# Side-chain changes in a minibinder against type-4 uracil-DNA glycosylase

The target is a bacterial type-4 uracil-DNA glycosylase.

Target sequence: MTDERTIAMERLREQGLGCTRCDLHLSGTHVVWGEGDLHAQVMLIGQGPGEQEAKAGRPFVGPSGEVLNEWLATTGIDRSKLWISNTIKHWATSLNERGRRVNRTPKTSEVQACRIWIEGELTIVAPKILVCIGAPSAQAIIDKKFKITESRGQWFKGPNDEDVIATFHPSYLIRLRAADVAAYDAAWAQVLDDFRAVAERAGELNIDLN

Starting binder sequence: SLSPEQLELIKLIREIIAEIMKDEAVTGDMDDKDYEILLKIKEVLKEAEAGKKPVEELRKKFEKYKEEYEKRKKKREQ

This is the structural model for those sequences.
């Protein structure tokens, strides 16, 4: 007999693949749905797909994904035991001066229009712990006024009474390295502390992430 | 050694780079176009630190890129 969560997620994903609630679908790129263990007790929520994610149809597989994998490996968290998704499902793009497609930050209206899909994933997966990756994710999940520089690493309650923590997005670290190596090293250490806090909280809740 | 005008310019450029990164940390609003501007400002900083180009030339480049960044930031806040 097929698992009820599998059936529910397949239906939700099918609806999301056809979504036209905002203009992001006009880019012609693949919808990037969440992936992982449907019974995961820890769920990671990023902002949205980049170029490599849009090509692959999978979250966190580009340069940001490589950095995330290093953080998870360093802190003893098995990525295959997670559900990983984003607050928006399409690659947000604009055109540069040469007419090439480049990343842009999603508009507030686009994030709001896409919110129904992440809410459905949360309902189906029903995790005990949420990890918001980046300020936009934390603002969507915890509090619109969330200030990640002040409140990363602290525990909050999510929309379904989950334990929620926020940390920096890998793309911020990549860019910070280009701008200021000392600040990059400090931010990297802070992110590792945040994932260690996740592993510790999971242990307190008898969740096996290794 | 670097002149007082060169040192002042270097200080101003470093302050703007730090402000840009603080903005991204808080908002998550930096896109690829903003990142390209950051890299151009960083290149001006490297040239200023080398001390081999006229301060006036470097200041004009810096102010152009700073203005471009500030215009984009203002649009995002609207």
């Amino acid at each position: 007999m097929t698992d009820e969560r599998t059936i529910a997620m397949e239906r939700l994903r099918e609806q999301g693949l056809g979504c036209t609630r905002c203009d992001l679908h006009l880019s012609g790129t693949h919808v990037v749905w969440g992936e992982g263990d449907l019974h995961a007790q820890v769920m990671l929520i990023g902002q949205g797909p980049g170029e490599q994610e849009a090509k692959a149809g999978r979250p966190f597989v580009g340069p940001s994904g490589e950095v995330l994998n290093e953080w998870l490996a360093t802190t003893g968290i098995d990525r295959s035991k997670l559900w990983i998704s984003n607050t928006i499902k399409h690659w947000a793009t604009s055109l540069n001066e040469r007419g090439r497609r480049v990343n842009r930050t999603p508009k507030t209206s686009e994030v709001q229009a896409c919110r129904i899909w992440i809410e459905g994933e949360l309902t189906i997966v029903a995790p005990k712990i949420l990890v918001c990756i980046g300020a936009p994710s934390a603002q969507a999940i915890i509090d619109k006024k969330f200030k990640i520089t002040e409140s990363r690493g602290q525990w909050f309650k999510g929309p379904n009474d989950e334990d929620v923590i926020a940390t920096f997005h890998p793309s911020y670290l990549i860019r910070l390295r280009a701008a200021d190596v000392a600040a990059y090293d400090a931010a990297w250490a802070q992110v590792l502390d945040d994932f260690r806090a996740v592993a510790e909280r999971a242990g307190e809740l008898n969740i096996d992430l290794n | 050694s670097l002149s007082p005008e060169q040192l002042e310019l270097i200080k101003l450029i470093r302050e703007i780079i730090a402000e840009i990164m603080k903005d991204e940390a808080v908002t998550g609003d930096m896109d690829d176009k903003d990142y390209e501007i950051l890299l151009k400002i960083k290149e001006v900083l490297k040239e200023a630190e080398a001390g081999k180009k006229p301060v006036e030339e470097l200041r004009k480049k810096f102010e152009k890129y700073k203005e471009e960044y500030e215009k984009r930031k203002k649009k995002r806040e609207q």

Every structure and outcome here comes from computer prediction, not from laboratory measurement.

## Tyrosine 35 to tryptophan

The first variant changes the binder's tyrosine 35 to tryptophan, and predicted binding is much weaker. In the starting design, which serves as the baseline, Tyr35 lies in the second helix against the target's Arg175. With tryptophan, the binder cannot be placed reliably on the target. Both rings can lie against an arginine, so the larger one may simply fit poorly.

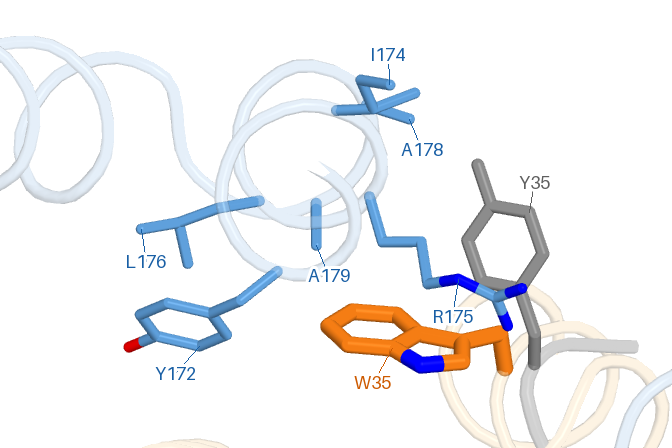
Tyrosine 35 to tryptophan, with the old side chain in gray, the new one in orange, and target residues including Tyr172, Arg175 and Ala178 in blue. Only one of the repeated predictions is pictured each time, with dashes for its possible hydrogen bonds; the text counts only contacts that most of the models share.

## Aspartate 32 to leucine

Changing aspartate 32 to leucine greatly weakens predicted binding. Asp32, early in the second helix, touches the target's Val102, hydrogen bonds to the backbone and side chain of Asn103, and forms a salt bridge with Arg175. The variant yields no dependable complex, plausibly because a hydrocarbon side chain cannot satisfy these polar partners.

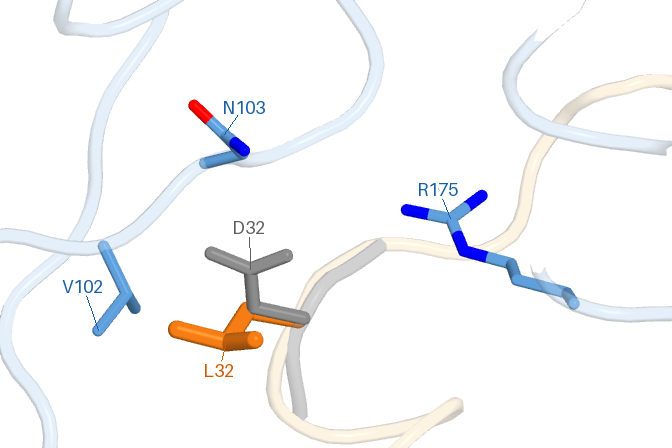
Aspartate 32 to leucine, overlaid on the baseline's pose beside target Val102, Asn103 and Arg175.

## Tyrosine 35 to methionine

With tyrosine 35 changed to methionine, predicted binding is far weaker. A flexible chain replaces the ring that rests on target Arg175, and the binder's position becomes uncertain. Taken with the tryptophan result, this suggests that the site favors tyrosine's particular shape or hydroxyl group.

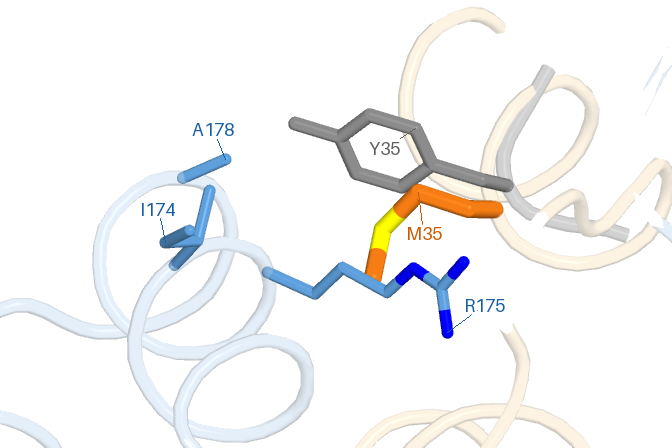
Tyrosine 35 to methionine, overlaid on the baseline's pose near target Ile174, Arg175 and Ala178.

## Methionine 30 to isoleucine

Changing methionine 30 to isoleucine makes predicted binding much stronger, and this variant becomes the baseline. Met30, in the loop between the helices, leans on target Arg175 and hydrogen bonds to it through the backbone. Ile30 instead meets the target's Gln47 and Ser171, while its backbone bonds to Thr105.

Farther along the binder, Leu38 gains contact with target Ala179, and Lys42 bonds to that residue's backbone. The shorter, branched side chain may seat the loop in a way that also helps the second helix settle.

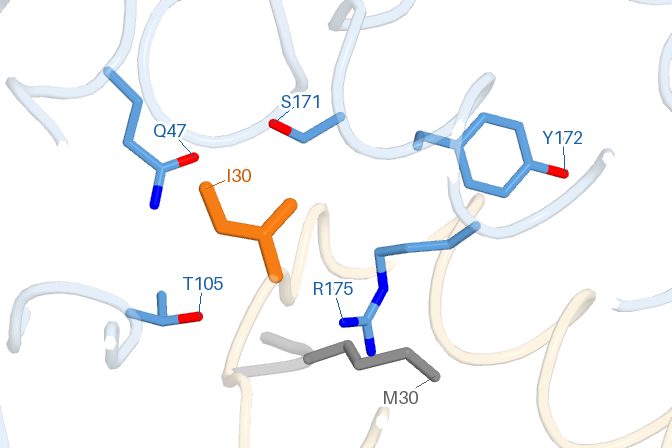
Methionine 30 to isoleucine, among target Gln47, Thr105, Ser171, Tyr172 and Arg175.

## Glycine 28 to isoleucine

Predicted binding is much weaker when glycine 28 changes to isoleucine. In the loop, Gly28 only grazes the target's Gln47, Ala135 and Pro136, and the variant has no trustworthy bound arrangement. There may be too little room for a side chain, or the loop may need a backbone bend that glycine adopts more easily.

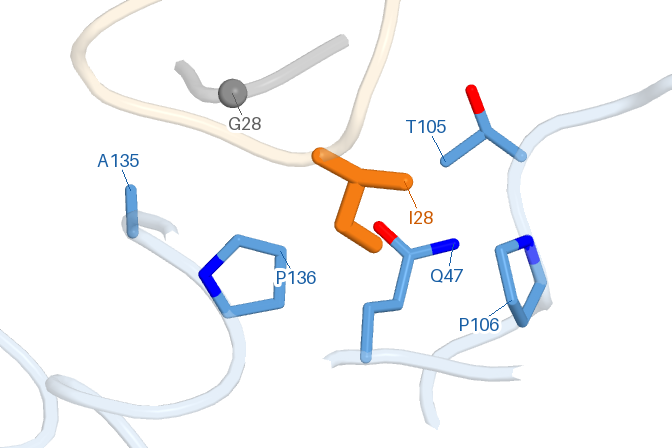
Glycine 28 to isoleucine, near target Gln47, Thr105, Pro106, Ala135 and Pro136.

## Glutamate 24 to aspartate

The change of glutamate 24 to aspartate leaves predicted binding far weaker. From the first helix, Glu24 lies against target Tyr172 and forms a salt bridge with Arg175. Aspartate keeps the charge, yet no reliable complex emerges. Its shorter reach is a likely cause, and its lower tendency to form helices may contribute.

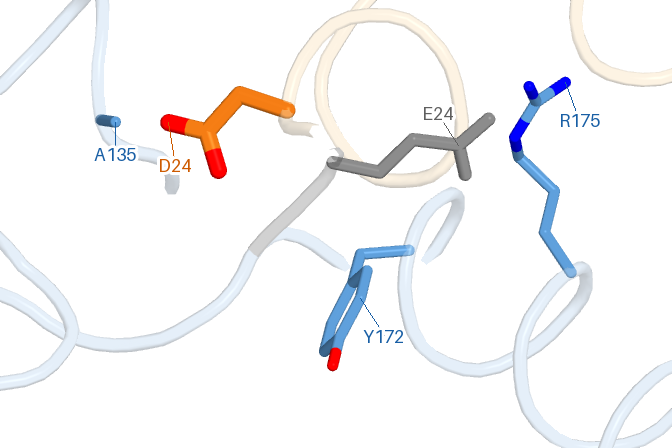
Glutamate 24 to aspartate, overlaid on the baseline's pose with target Ala135, Tyr172 and Arg175.

## Leucine 39 to phenylalanine

Changing leucine 39 to phenylalanine sharply weakens predicted binding. Leu39, in the second helix, only brushes target Ala178, and with phenylalanine the binder's placement is unresolved. So slight a contact does not explain the loss.

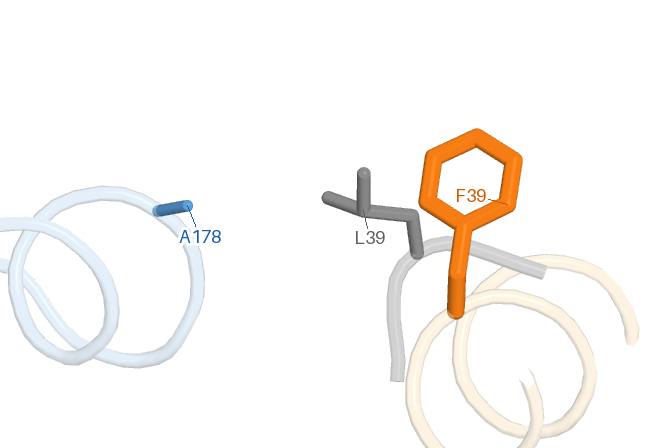
Leucine 39 to phenylalanine, beside target Ala178.

## Alanine 25 to methionine

When alanine 25 changes to methionine, predicted binding is much weaker. Ala25 sits in the first helix against target Tyr172. The variant gives no convincing complex, which suggests that a methyl group allows a close approach that a long side chain obstructs.

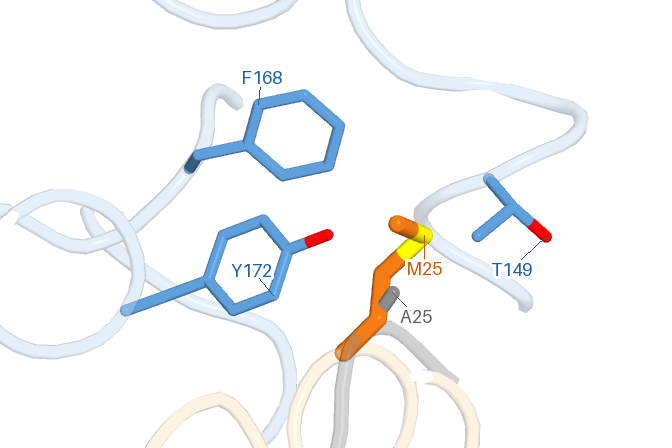
Alanine 25 to methionine, with target Thr149, Phe168 and Tyr172.

## Aspartate 32 to asparagine

The variant changing aspartate 32 to asparagine has far weaker predicted binding. In this baseline, Asp32 touches target Val102 and Asn103 and hydrogen bonds to the latter. Asparagine is similar in size and also polar, but leaves the bound position uncertain. Since leucine also fares poorly, the negatively charged carboxylate itself probably matters.

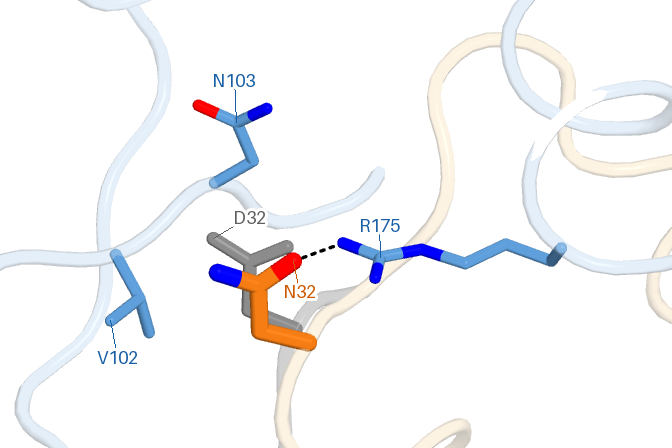
Aspartate 32 to asparagine, beside target Val102, Asn103 and Arg175.

## Aspartate 29 to alanine

Predicted binding is stronger after changing aspartate 29 to alanine, which joins Ile30 in the baseline. Asp29 hydrogen bonds from the loop to target Thr105. Ala29 instead nestles against the target's Ser171, Tyr172 and Arg175, with backbone hydrogen bonds to Ser171 and Arg175.

Its neighbors adjust too. The backbone of Gly28 now bonds to target Gln47 and Ser171, and Ile30 rests on target Thr105, although Asp31 loses contact with target Arg104. A small, uncharged side chain appears to let the loop bring its backbone closer to these polar partners.

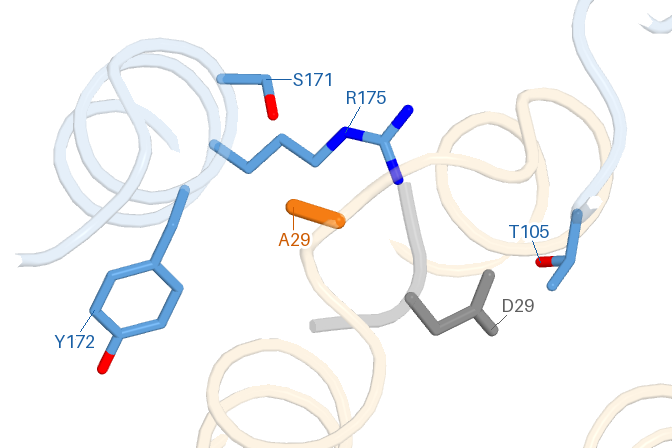
Aspartate 29 to alanine, among target Thr105, Ser171, Tyr172 and Arg175.

## Threonine 27 to lysine

Changing threonine 27 to lysine makes predicted binding much weaker. At the end of the first helix, Thr27 only skims target Pro136, and Lys27 makes similarly faint contact with Thr105, Ala135 and Pro136.

The larger differences lie in the loop. Ile30 gains contact with target Asn103 and Ser171, but Gly28 loses its bond to target Gln47, and Ala29 loses both its bond and its packing with Ser171. Lysine may therefore act indirectly, by displacing the loop.

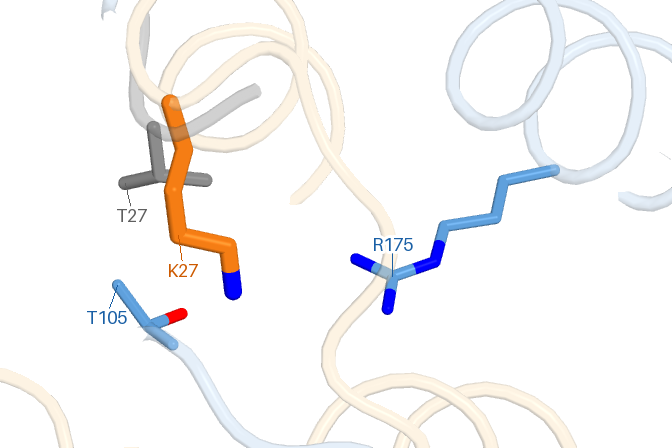
Threonine 27 to lysine, with target Thr105 and Arg175.

## Leucine 39 to phenylalanine alongside Ala29

Repeated on the baseline that contains Ala29, the change of leucine 39 to phenylalanine again gives far weaker predicted binding. Leu39 still scarcely reaches target Ala178, and the variant again cannot be positioned reliably. The contacts offer no explanation, though the ring might disturb packing within the binder.

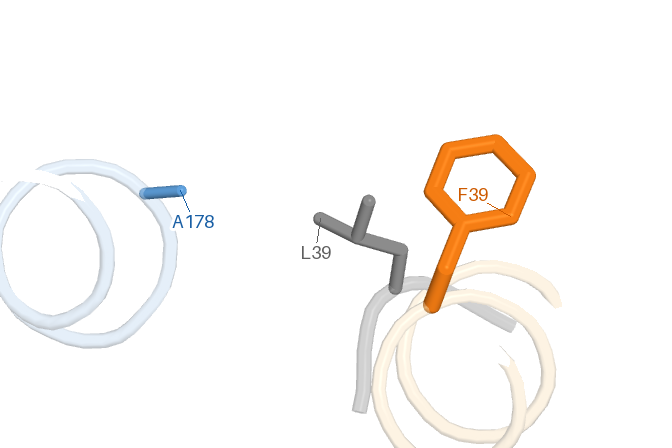
Leucine 39 to phenylalanine in the Ala29 binder, beside target Ala178.

## Isoleucine 30 to leucine

With isoleucine 30 changed to leucine, predicted binding becomes much weaker. In the current baseline, Ile30 fits against the target's Gln47, Thr105 and Pro106, and its backbone bonds to Arg175. Leu30 shifts to target His169 and Ser171, with a backbone bond to Thr105.

Asp31 regains contact with target Arg104, but Gly28 loses its bonds to target Gln47 and Ser171, and Ala29 its bond to Ser171. Because the side chains are isomers, shape is the likely cause: isoleucine branches next to the backbone and may hold the loop in a better register.

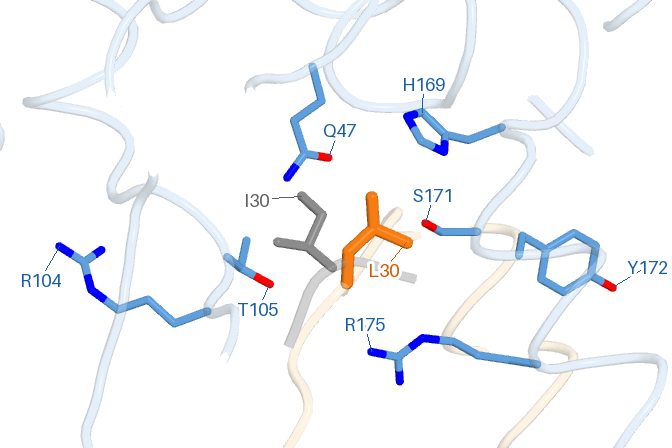
Isoleucine 30 to leucine, with target residues including Gln47, Thr105, His169, Ser171 and Arg175.

## Aspartate 31 to asparagine

Changing aspartate 31 to asparagine greatly weakens predicted binding. Asp31, at the end of the loop, bonds to target Arg175 through its backbone, and the variant has no dependable bound structure. Asparagine could make the same bond, so that contact does not explain the result. The negative charge may be useful near the target's Arg104 and Arg175.

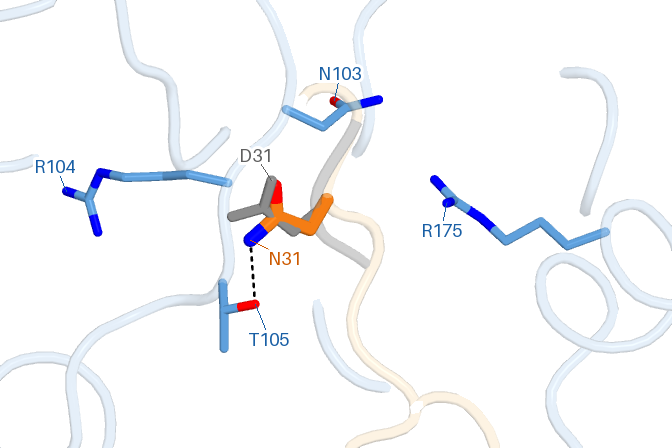
Aspartate 31 to asparagine, near target Asn103, Arg104, Thr105 and Arg175.

## Valine 26 to glutamate

The change of valine 26 to glutamate strengthens predicted binding and is carried into the baseline. Val26, in the first helix, makes only glancing contact with target Ala135 and Gln139. Glu26 extends along the target's Lys147 and Ile148, hydrogen bonding to the backbones of Ile148 and Thr149 and to the Thr149 side chain. Its own backbone bonds to target Gln139. Glutamate seems to supply both the length to reach this patch and the oxygen atoms to accept its hydrogen bonds.

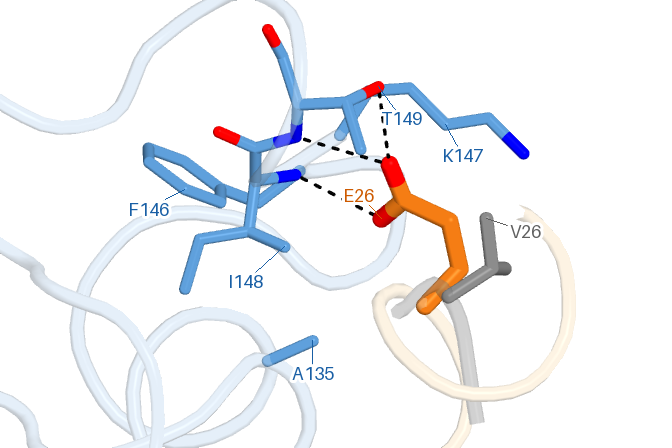
Valine 26 to glutamate, beside target Ala135, Phe146, Lys147, Ile148 and Thr149.

## Glutamate 26 to alanine

Predicted binding is far weaker when glutamate 26 changes to alanine. Ala26 loses the hydrogen bonds of Glu26 and only grazes target Ala135, Ile148 and Thr149, while Gly28 loses its bond to target Gln47. New contacts from Ile30 to target Thr105 and Ser171, and from Lys42 to target Ala178, do not compensate. As with valine, a short nonpolar side chain apparently leaves the patch unused.

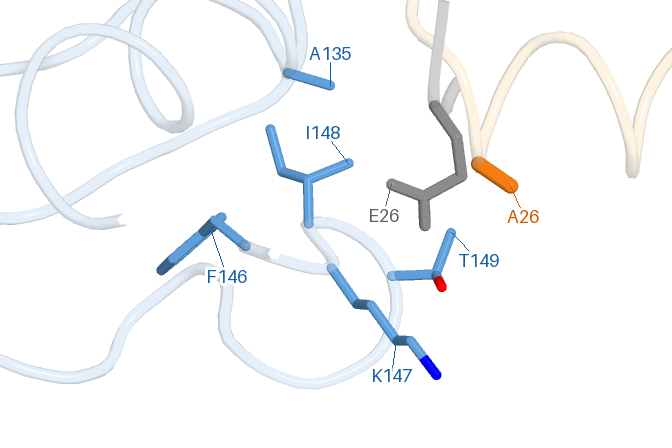
Glutamate 26 to alanine, beside target Ala135, Phe146, Lys147, Ile148 and Thr149.

## The resulting design

The best design combines methionine 30 to isoleucine, aspartate 29 to alanine and valine 26 to glutamate. Its predicted binding is much stronger than that of the start, and its interface is modelled with confidence.

Final binder sequence: SLSPEQLELIKLIREIIAEIMKDEAETGAIDDKDYEILLKIKEVLKEAEAGKKPVEELRKKFEKYKEEYEKRKKKREQ

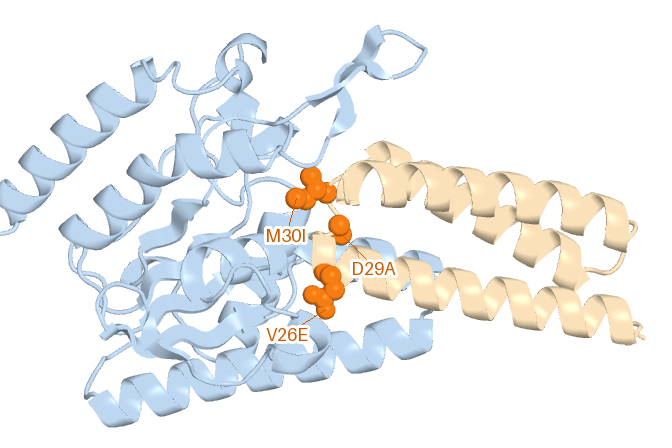
The whole final complex, with the target in pale blue, the binder in pale orange, and the changed side chains Glu26, Ala29 and Ile30 as orange spheres.

## What this target wants from a binder

The predictions favor a binder that surrounds the target's Tyr172 and Arg175. The first helix supplies nonpolar packing from Met21, a long acidic side chain at position 24 and a small one at 25, while Glu26 extends the interface to target Ile148 and Thr149. The second helix needs aspartate at 32 for target Asn103 and Arg175, and tyrosine at 35 against that arginine. Lys33, Leu38 and Lys42 add flanking contacts, though they, like Met21, are never varied.

In the loop, the predictions favor glycine at 28, alanine at 29, isoleucine at 30 and aspartate at 31, which together present backbone groups to target Gln47, Ser171 and Arg175. They disfavor added bulk at binder positions 25, 28 and 39, lysine at 27, and short nonpolar residues at 26. Even conservative changes fare poorly when they shorten Glu24, move the branch of Ile30, neutralize Asp31 or Asp32, or enlarge the ring of Tyr35.